# Swapping side chains on a nanobody against ribosomal protein uS8

Our target is small ribosomal subunit protein uS8, from a candidate division Zixibacteria bacterium: MTDPIADLLTRLRNAYKAHKVAVDVPASGIKREIVRILQEKKYVKDHTELPDHKQGLLRVYLLYSAGDVPVLKGIQRVSRPGLRRYLDAEAVRQSTFNQRGMTVVSTSSGVMSNFDAAQRGVGGEVLLRCW

Our starting binder is this nanobody: QVQLQESGGGLVQAGGSLRLSCAASGHTFKIYVTGWFRQAPGKEREFVGAINFVYLLLSYADSVKDRFTISRDNAKNTVYLEMNNLKPEDTAVYYCAAALSAGLYDATEEYYDYWGQGTQVTVSS

The site centers on the target's stretch from Arg80 to Leu87, a loop running into a strand, with Val126 and the helical residues Ala91 and Gln94 nearby. Binder Leu58 and Tyr60 form backbone hydrogen bonds with target Tyr86 and Arg84, while the binder's CDR3 loop meets target Leu83 and Arg85. Numbering runs sequentially along each chain, without an antibody scheme.

Every structure and outcome here is a prediction, with no affinity measurement behind it. We compare each candidate with the parent sequence, the top-scoring design at that moment.

## Leu57Phe and Leu58Ile

We begin with Leu57Phe and Leu58Ile in CDR2, which together score far below the parent sequence. Binder Leu57 normally rests against target Leu87 and Val126, and Leu58 pairs with the backbone of target Tyr86. The candidate cannot be placed reliably on the target. Ring bulk or branching near the backbone could disturb this pairing, but we cannot separate the swaps.

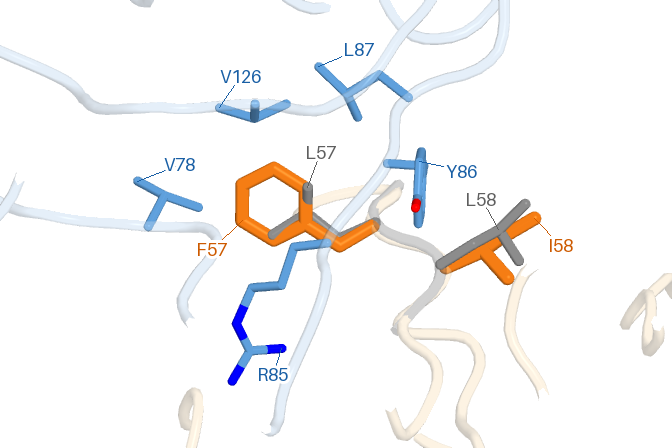
Leu57Phe and Leu58Ile near target Val78, Arg85, Tyr86, Leu87 and Val126, with old side chains gray, new ones orange and target residues blue. In every panel, a dashed line is a polar contact in that particular model; the description keeps to bonds found in a majority of the models.

## Leu58Gly and Leu104Arg

Combining Leu58Gly with Leu104Arg is predicted to destabilize the complex greatly, leaving its geometry uncertain. In the parent sequence, CDR3's Leu104 lies against target Arg85 and hydrogen-bonds to it through the backbone. Arginine would bring like charges together, while glycine may loosen the binder's pairing with target Tyr86. Either could be responsible.

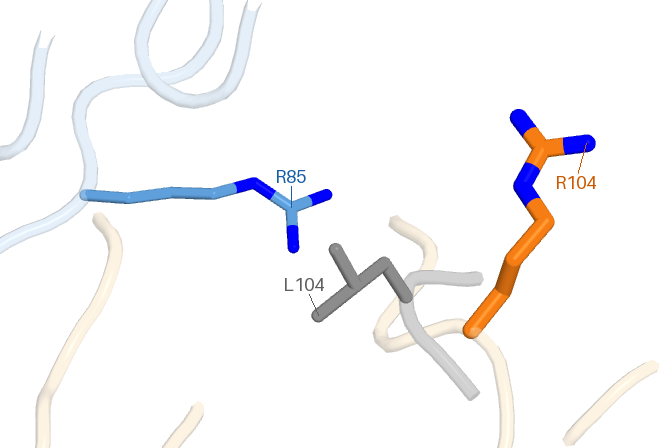
Leu104Arg beside target Arg85, overlaid on the earlier design's pose.

## Asp106Tyr

Asp106Tyr, alone in CDR3, scores far below the parent sequence. The aspartate forms a salt bridge with target Arg85; with tyrosine, no dependable arrangement emerges. Losing the negative charge is a plausible cause, though the ring's size may also matter.

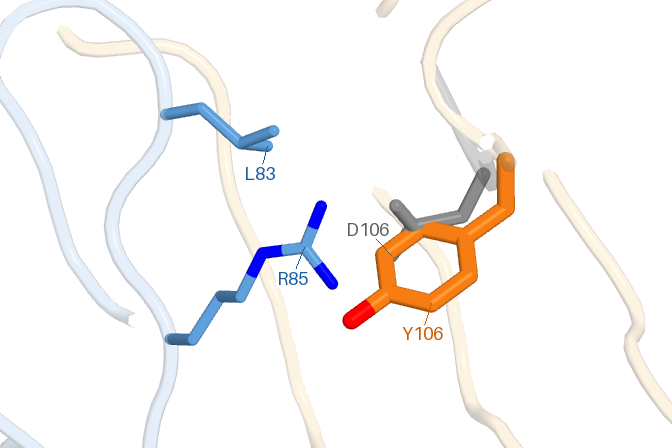
Asp106Tyr near target Leu83 and Arg85, overlaid on the earlier design's pose.

## Leu104Phe

With Leu104Phe, the candidate scores below the parent sequence. The backbone hydrogen bond to target Arg85 survives, but the close side-chain fit disappears. Arginine has a hydrocarbon stem beneath its charged tip, and leucine seems to suit it better than a flat ring does.

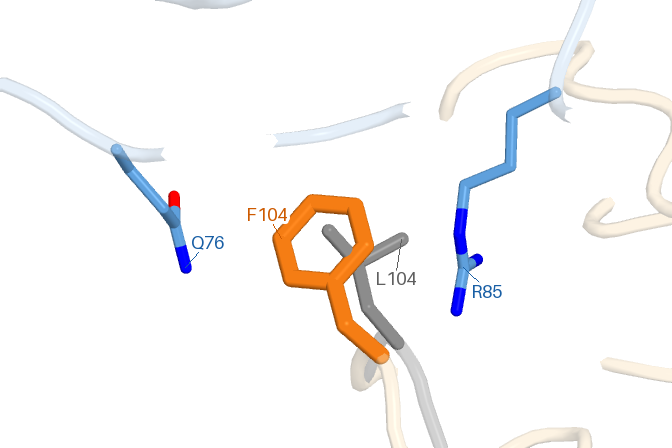
Leu104Phe with target Gln76 and Arg85.

## Leu104Ala

Going smaller with Leu104Ala is predicted to destabilize the complex severely. The binder's placement becomes unreliable, even though alanine has the backbone atoms needed to bond with target Arg85. Taken with phenylalanine, this suggests the position needs both nonpolar bulk and a suitable shape.

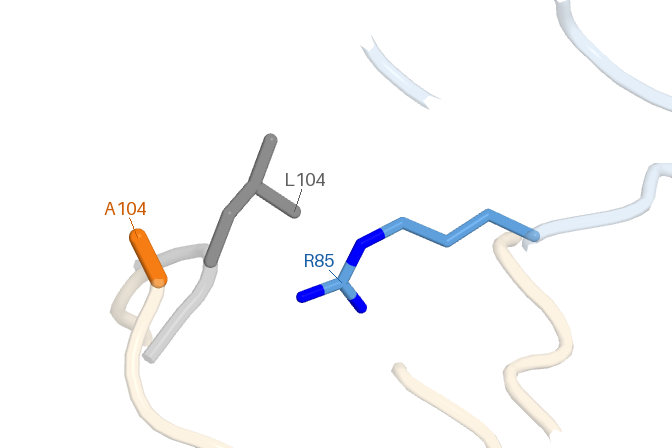
Leu104Ala beside target Arg85.

## Leu56Ile and Asp106Ala

The candidate carrying Leu56Ile and Asp106Ala scores far below the parent sequence. CDR2's Leu56 ordinarily touches target Ala91 and Gln94, but here we have no trustworthy structure to inspect. Alanine cannot make the salt bridge to target Arg85, a likely cost, although isoleucine may contribute.

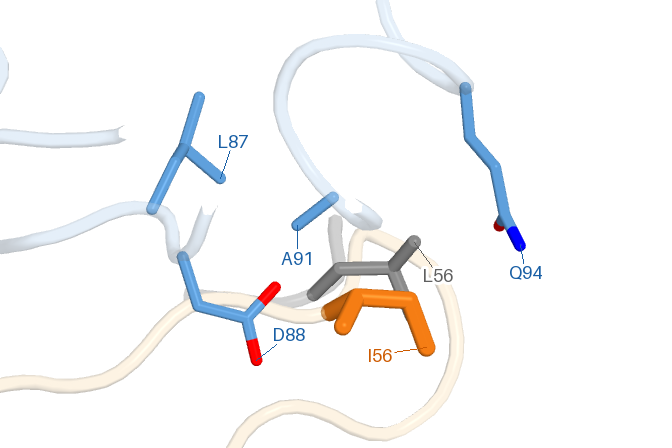
Leu56Ile near target Leu87, Asp88, Ala91 and Gln94, overlaid on the earlier design's pose.

## Leu56Met and Asp106Ser

A large destabilization is predicted for Leu56Met with Asp106Ser. Again the docking is uncertain. Methionine keeps a nonpolar chain for the target's helix, and serine can hydrogen-bond, but it offers target Arg85 no countercharge. That fits the pattern at binder position 106 without isolating it.

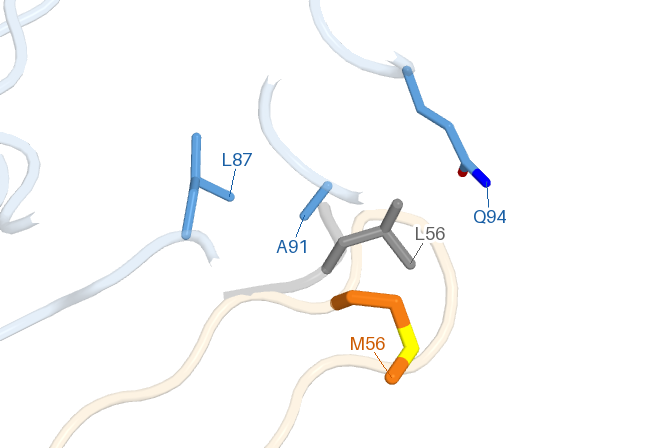
Leu56Met near target Leu87, Ala91 and Gln94, overlaid on the earlier design's pose.

## Asp106Glu

Asp106Glu is predicted to stabilize the complex. Glutamate preserves the salt bridge with target Arg85 and adds contact with target Leu83. Its extra methylene group apparently lets one side chain serve both a charged and a nonpolar neighbor. This candidate becomes the parent sequence.

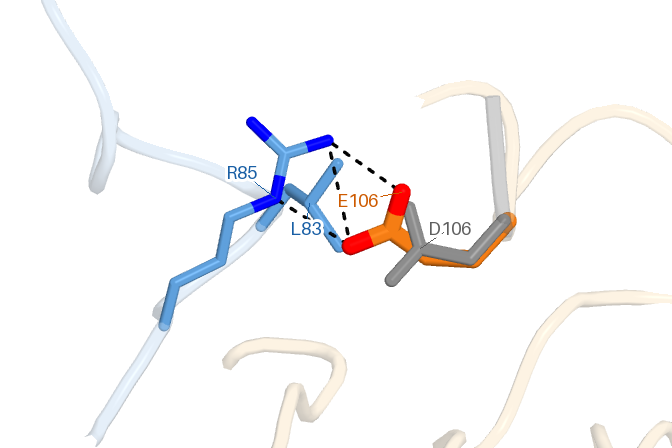
Asp106Glu with target Leu83 and Arg85.

## Tyr55Met and Leu56Pro

Together, the CDR2 swaps Tyr55Met and Leu56Pro score below the parent sequence. Tyr55 only grazes target Leu87, and methionine finds no consistent partner. Proline keeps the contact with target Ala91 but loses Gln94. It also restricts the backbone, which might matter more than the lost contact, though neither swap is tested alone.

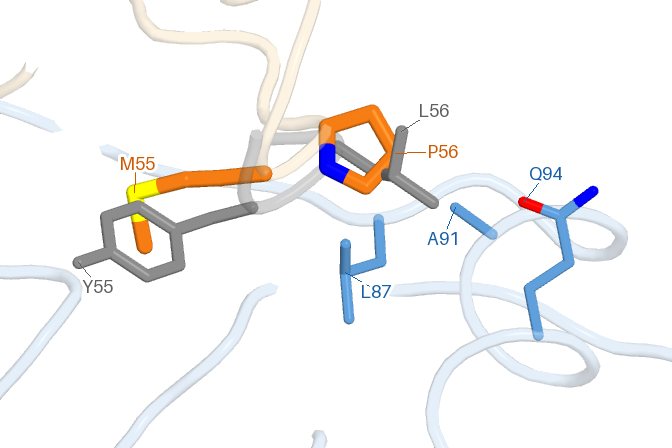
Tyr55Met and Leu56Pro near target Leu87, Ala91 and Gln94.

## Tyr55Leu and Ala107Asp

Tyr55Leu with Ala107Asp scores above the parent sequence. Leucine, like tyrosine, merely brushes target Leu87. In CDR3, aspartate retains alanine's contact with target Leu83 and adds a salt bridge to target Arg80. That charge pair is the likeliest explanation, but the gain belongs to the two swaps jointly. Both join Glu106 in the new parent sequence.

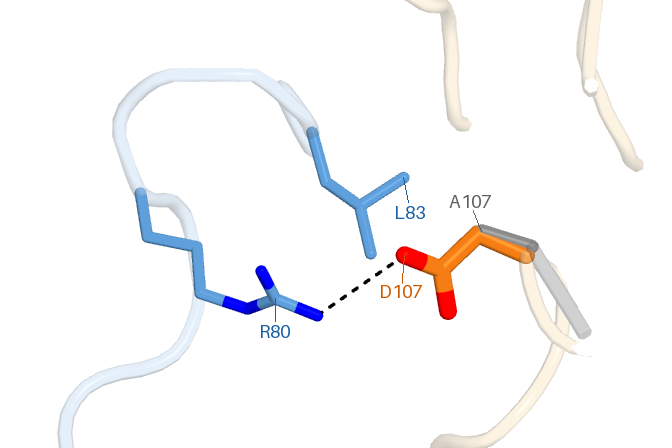
Ala107Asp with target Arg80 and Leu83.

## Leu58Gln and Asp107Trp

Introducing Leu58Gln and Asp107Trp is predicted to destabilize the complex sharply. No convincing binding geometry remains. Tryptophan removes the charge facing target Arg80 and adds considerable bulk, while glutamine makes the residue paired with target Tyr86 polar. Their separate effects are unknown.

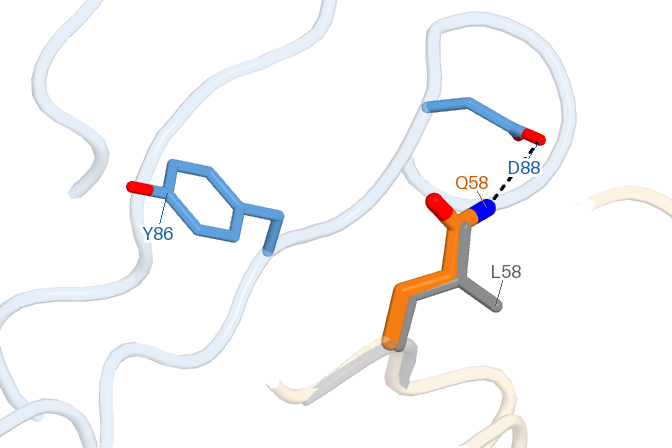
Leu58Gln near target Tyr86 and Asp88.

## Leu56Gly and Leu57Ile

Leu56Gly and Leu57Ile score about level with the parent sequence, which we keep. Glycine gives up leucine's fit against target Ala91 and Gln94, only skimming Tyr86, Leu87 and Ala91. Binder Leu57, which by now lies against target Arg85 and Leu87, keeps just Arg85 as isoleucine. The lost contacts seem to cost little, unless the swaps offset each other.

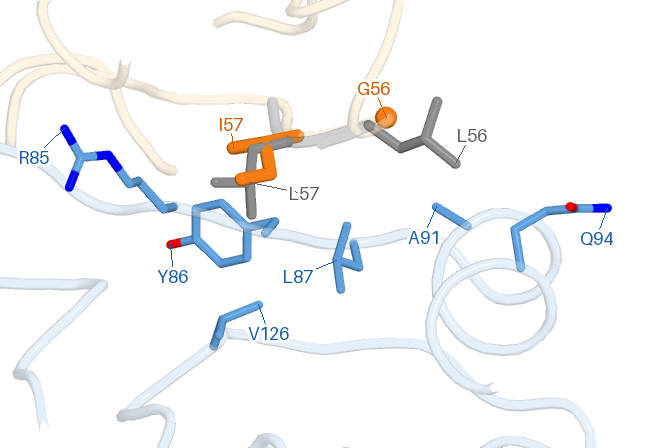
Leu56Gly and Leu57Ile near target Arg85, Tyr86, Leu87, Ala91, Gln94 and Val126.

## Leu56Ile and Leu57Phe

Pairing Leu56Ile with Leu57Phe scores far below the parent sequence. Isoleucine still meets target Ala91 and Gln94, and phenylalanine adds target Val78 and Val126 to Arg85 and Leu87. Elsewhere, binder Asp62 loses its close fit against target Gly82. The ring might shift the binder, but the contacts hardly explain so large a drop.

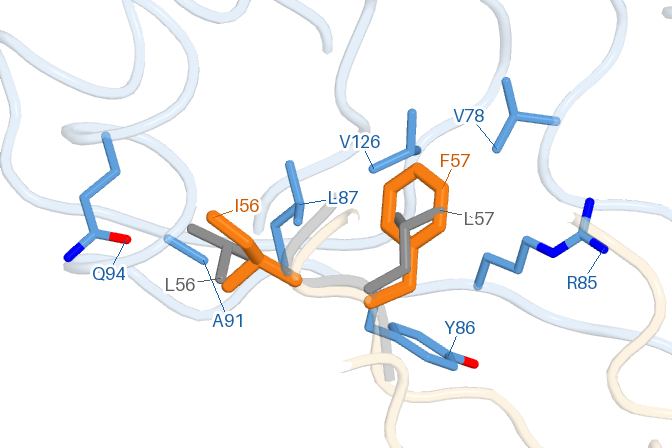
Leu56Ile and Leu57Phe among target Val78, Arg85, Tyr86, Leu87, Ala91, Gln94 and Val126.

## Leu57Met and Ser59Gly

Leu57Met with Ser59Gly, both in CDR2, is predicted to destabilize the complex. Methionine also extends to target Val78 and Val126, while glycine, like serine, only lightly touches target Leu83, Arg84 and Arg85. Binder Asp62 trades its fit against target Gly82 for one against Arg84, and binder Glu106 loses target Leu83. A longer reach at 57 may cost contacts elsewhere, or glycine may loosen the backbone.

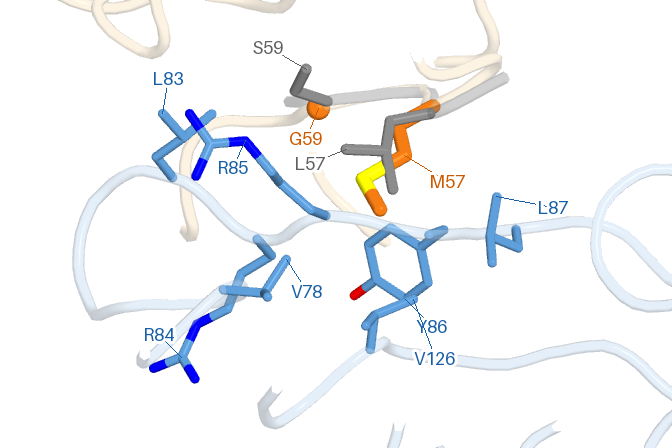
Leu57Met and Ser59Gly near target Val78, Leu83, Arg84, Arg85, Tyr86, Leu87 and Val126.

## Leu58Asp and Glu106Tyr

With Leu58Asp and Glu106Tyr, the candidate scores far below the parent sequence. Its position on the target is unresolved. Tyrosine removes the acid facing target Arg85, as it did earlier, and aspartate, a poor strand former, may weaken the pairing with target Tyr86.

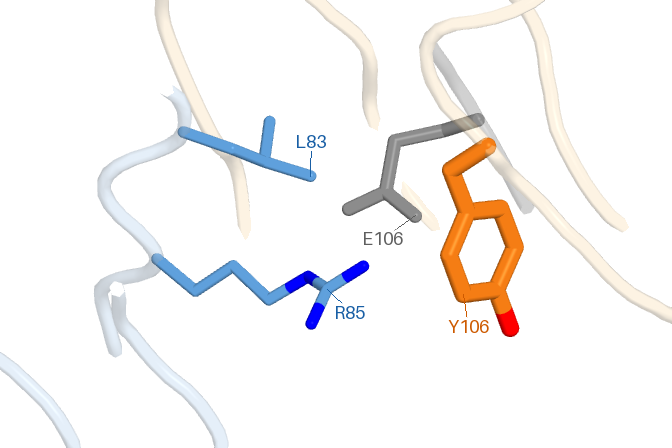
Glu106Tyr near target Leu83 and Arg85, overlaid on the earlier design's pose.

## Leu56Gly

On its own, Leu56Gly leaves predicted stability essentially unchanged, so the parent sequence stays. Leucine's contacts with target Ala91 and Gln94 give way to glancing ones with Tyr86, Leu87 and Ala91. We can infer that this side chain adds little overall, and that the accompanying Leu57Ile was roughly neutral earlier.

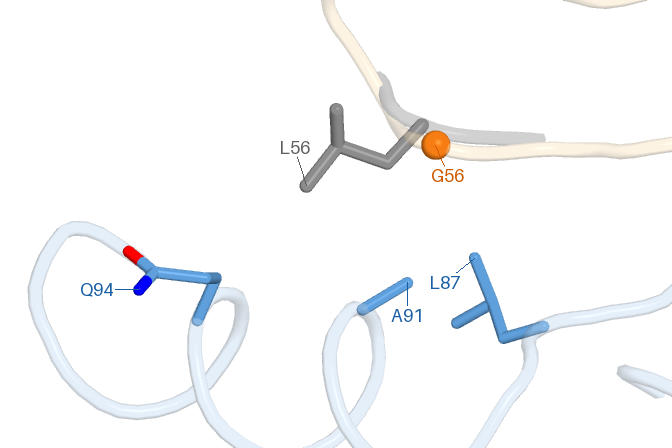
Leu56Gly near target Leu87, Ala91 and Gln94.

## The resulting nanobody

The best design carries Tyr55Leu, Asp106Glu and Ala107Asp: QVQLQESGGGLVQAGGSLRLSCAASGHTFKIYVTGWFRQAPGKEREFVGAINFVLLLLSYADSVKDRFTISRDNAKNTVYLEMNNLKPEDTAVYYCAAALSAGLYEDTEEYYDYWGQGTQVTVSS

It scores far above the starting nanobody, with moderate confidence in the predicted interface.

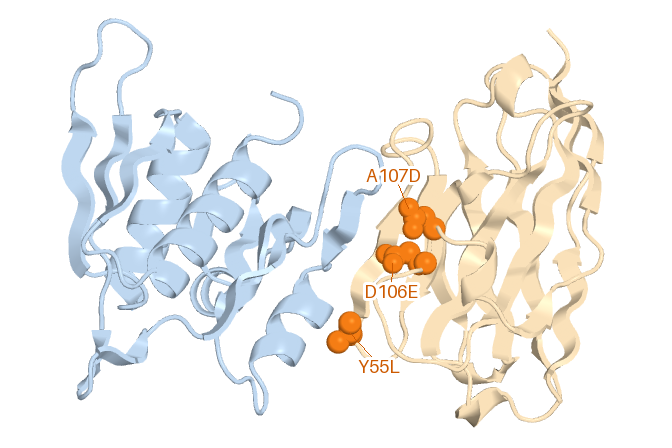
The whole final complex, with the target pale blue, the binder pale orange and side chains that differ from the start as orange spheres.

## What this target asks of a binder

The predictions favor acids facing the target's arginines. Binder position 106 does best with glutamate, which meets target Arg85 and Leu83. Aspartate at 107 pairs with target Arg80, though its benefit is seen only alongside Tyr55Leu. The binder's framework Asp62, never swapped, pairs with target Arg84.

They also favor leucine at binder position 104, against target Arg85, and keeping the backbone bonds from binder Leu58 and Tyr60 to the target's strand. Every candidate altering Leu58 scores far lower, though always with a second swap. Leucine or isoleucine appears to suit binder position 57, while 56 can do without a side chain.

By these predictions, we should avoid uncharged residues at binder position 106 and alanine or phenylalanine at 104. We should also be wary of phenylalanine or methionine at 57, where touching more of the target comes with lower scores.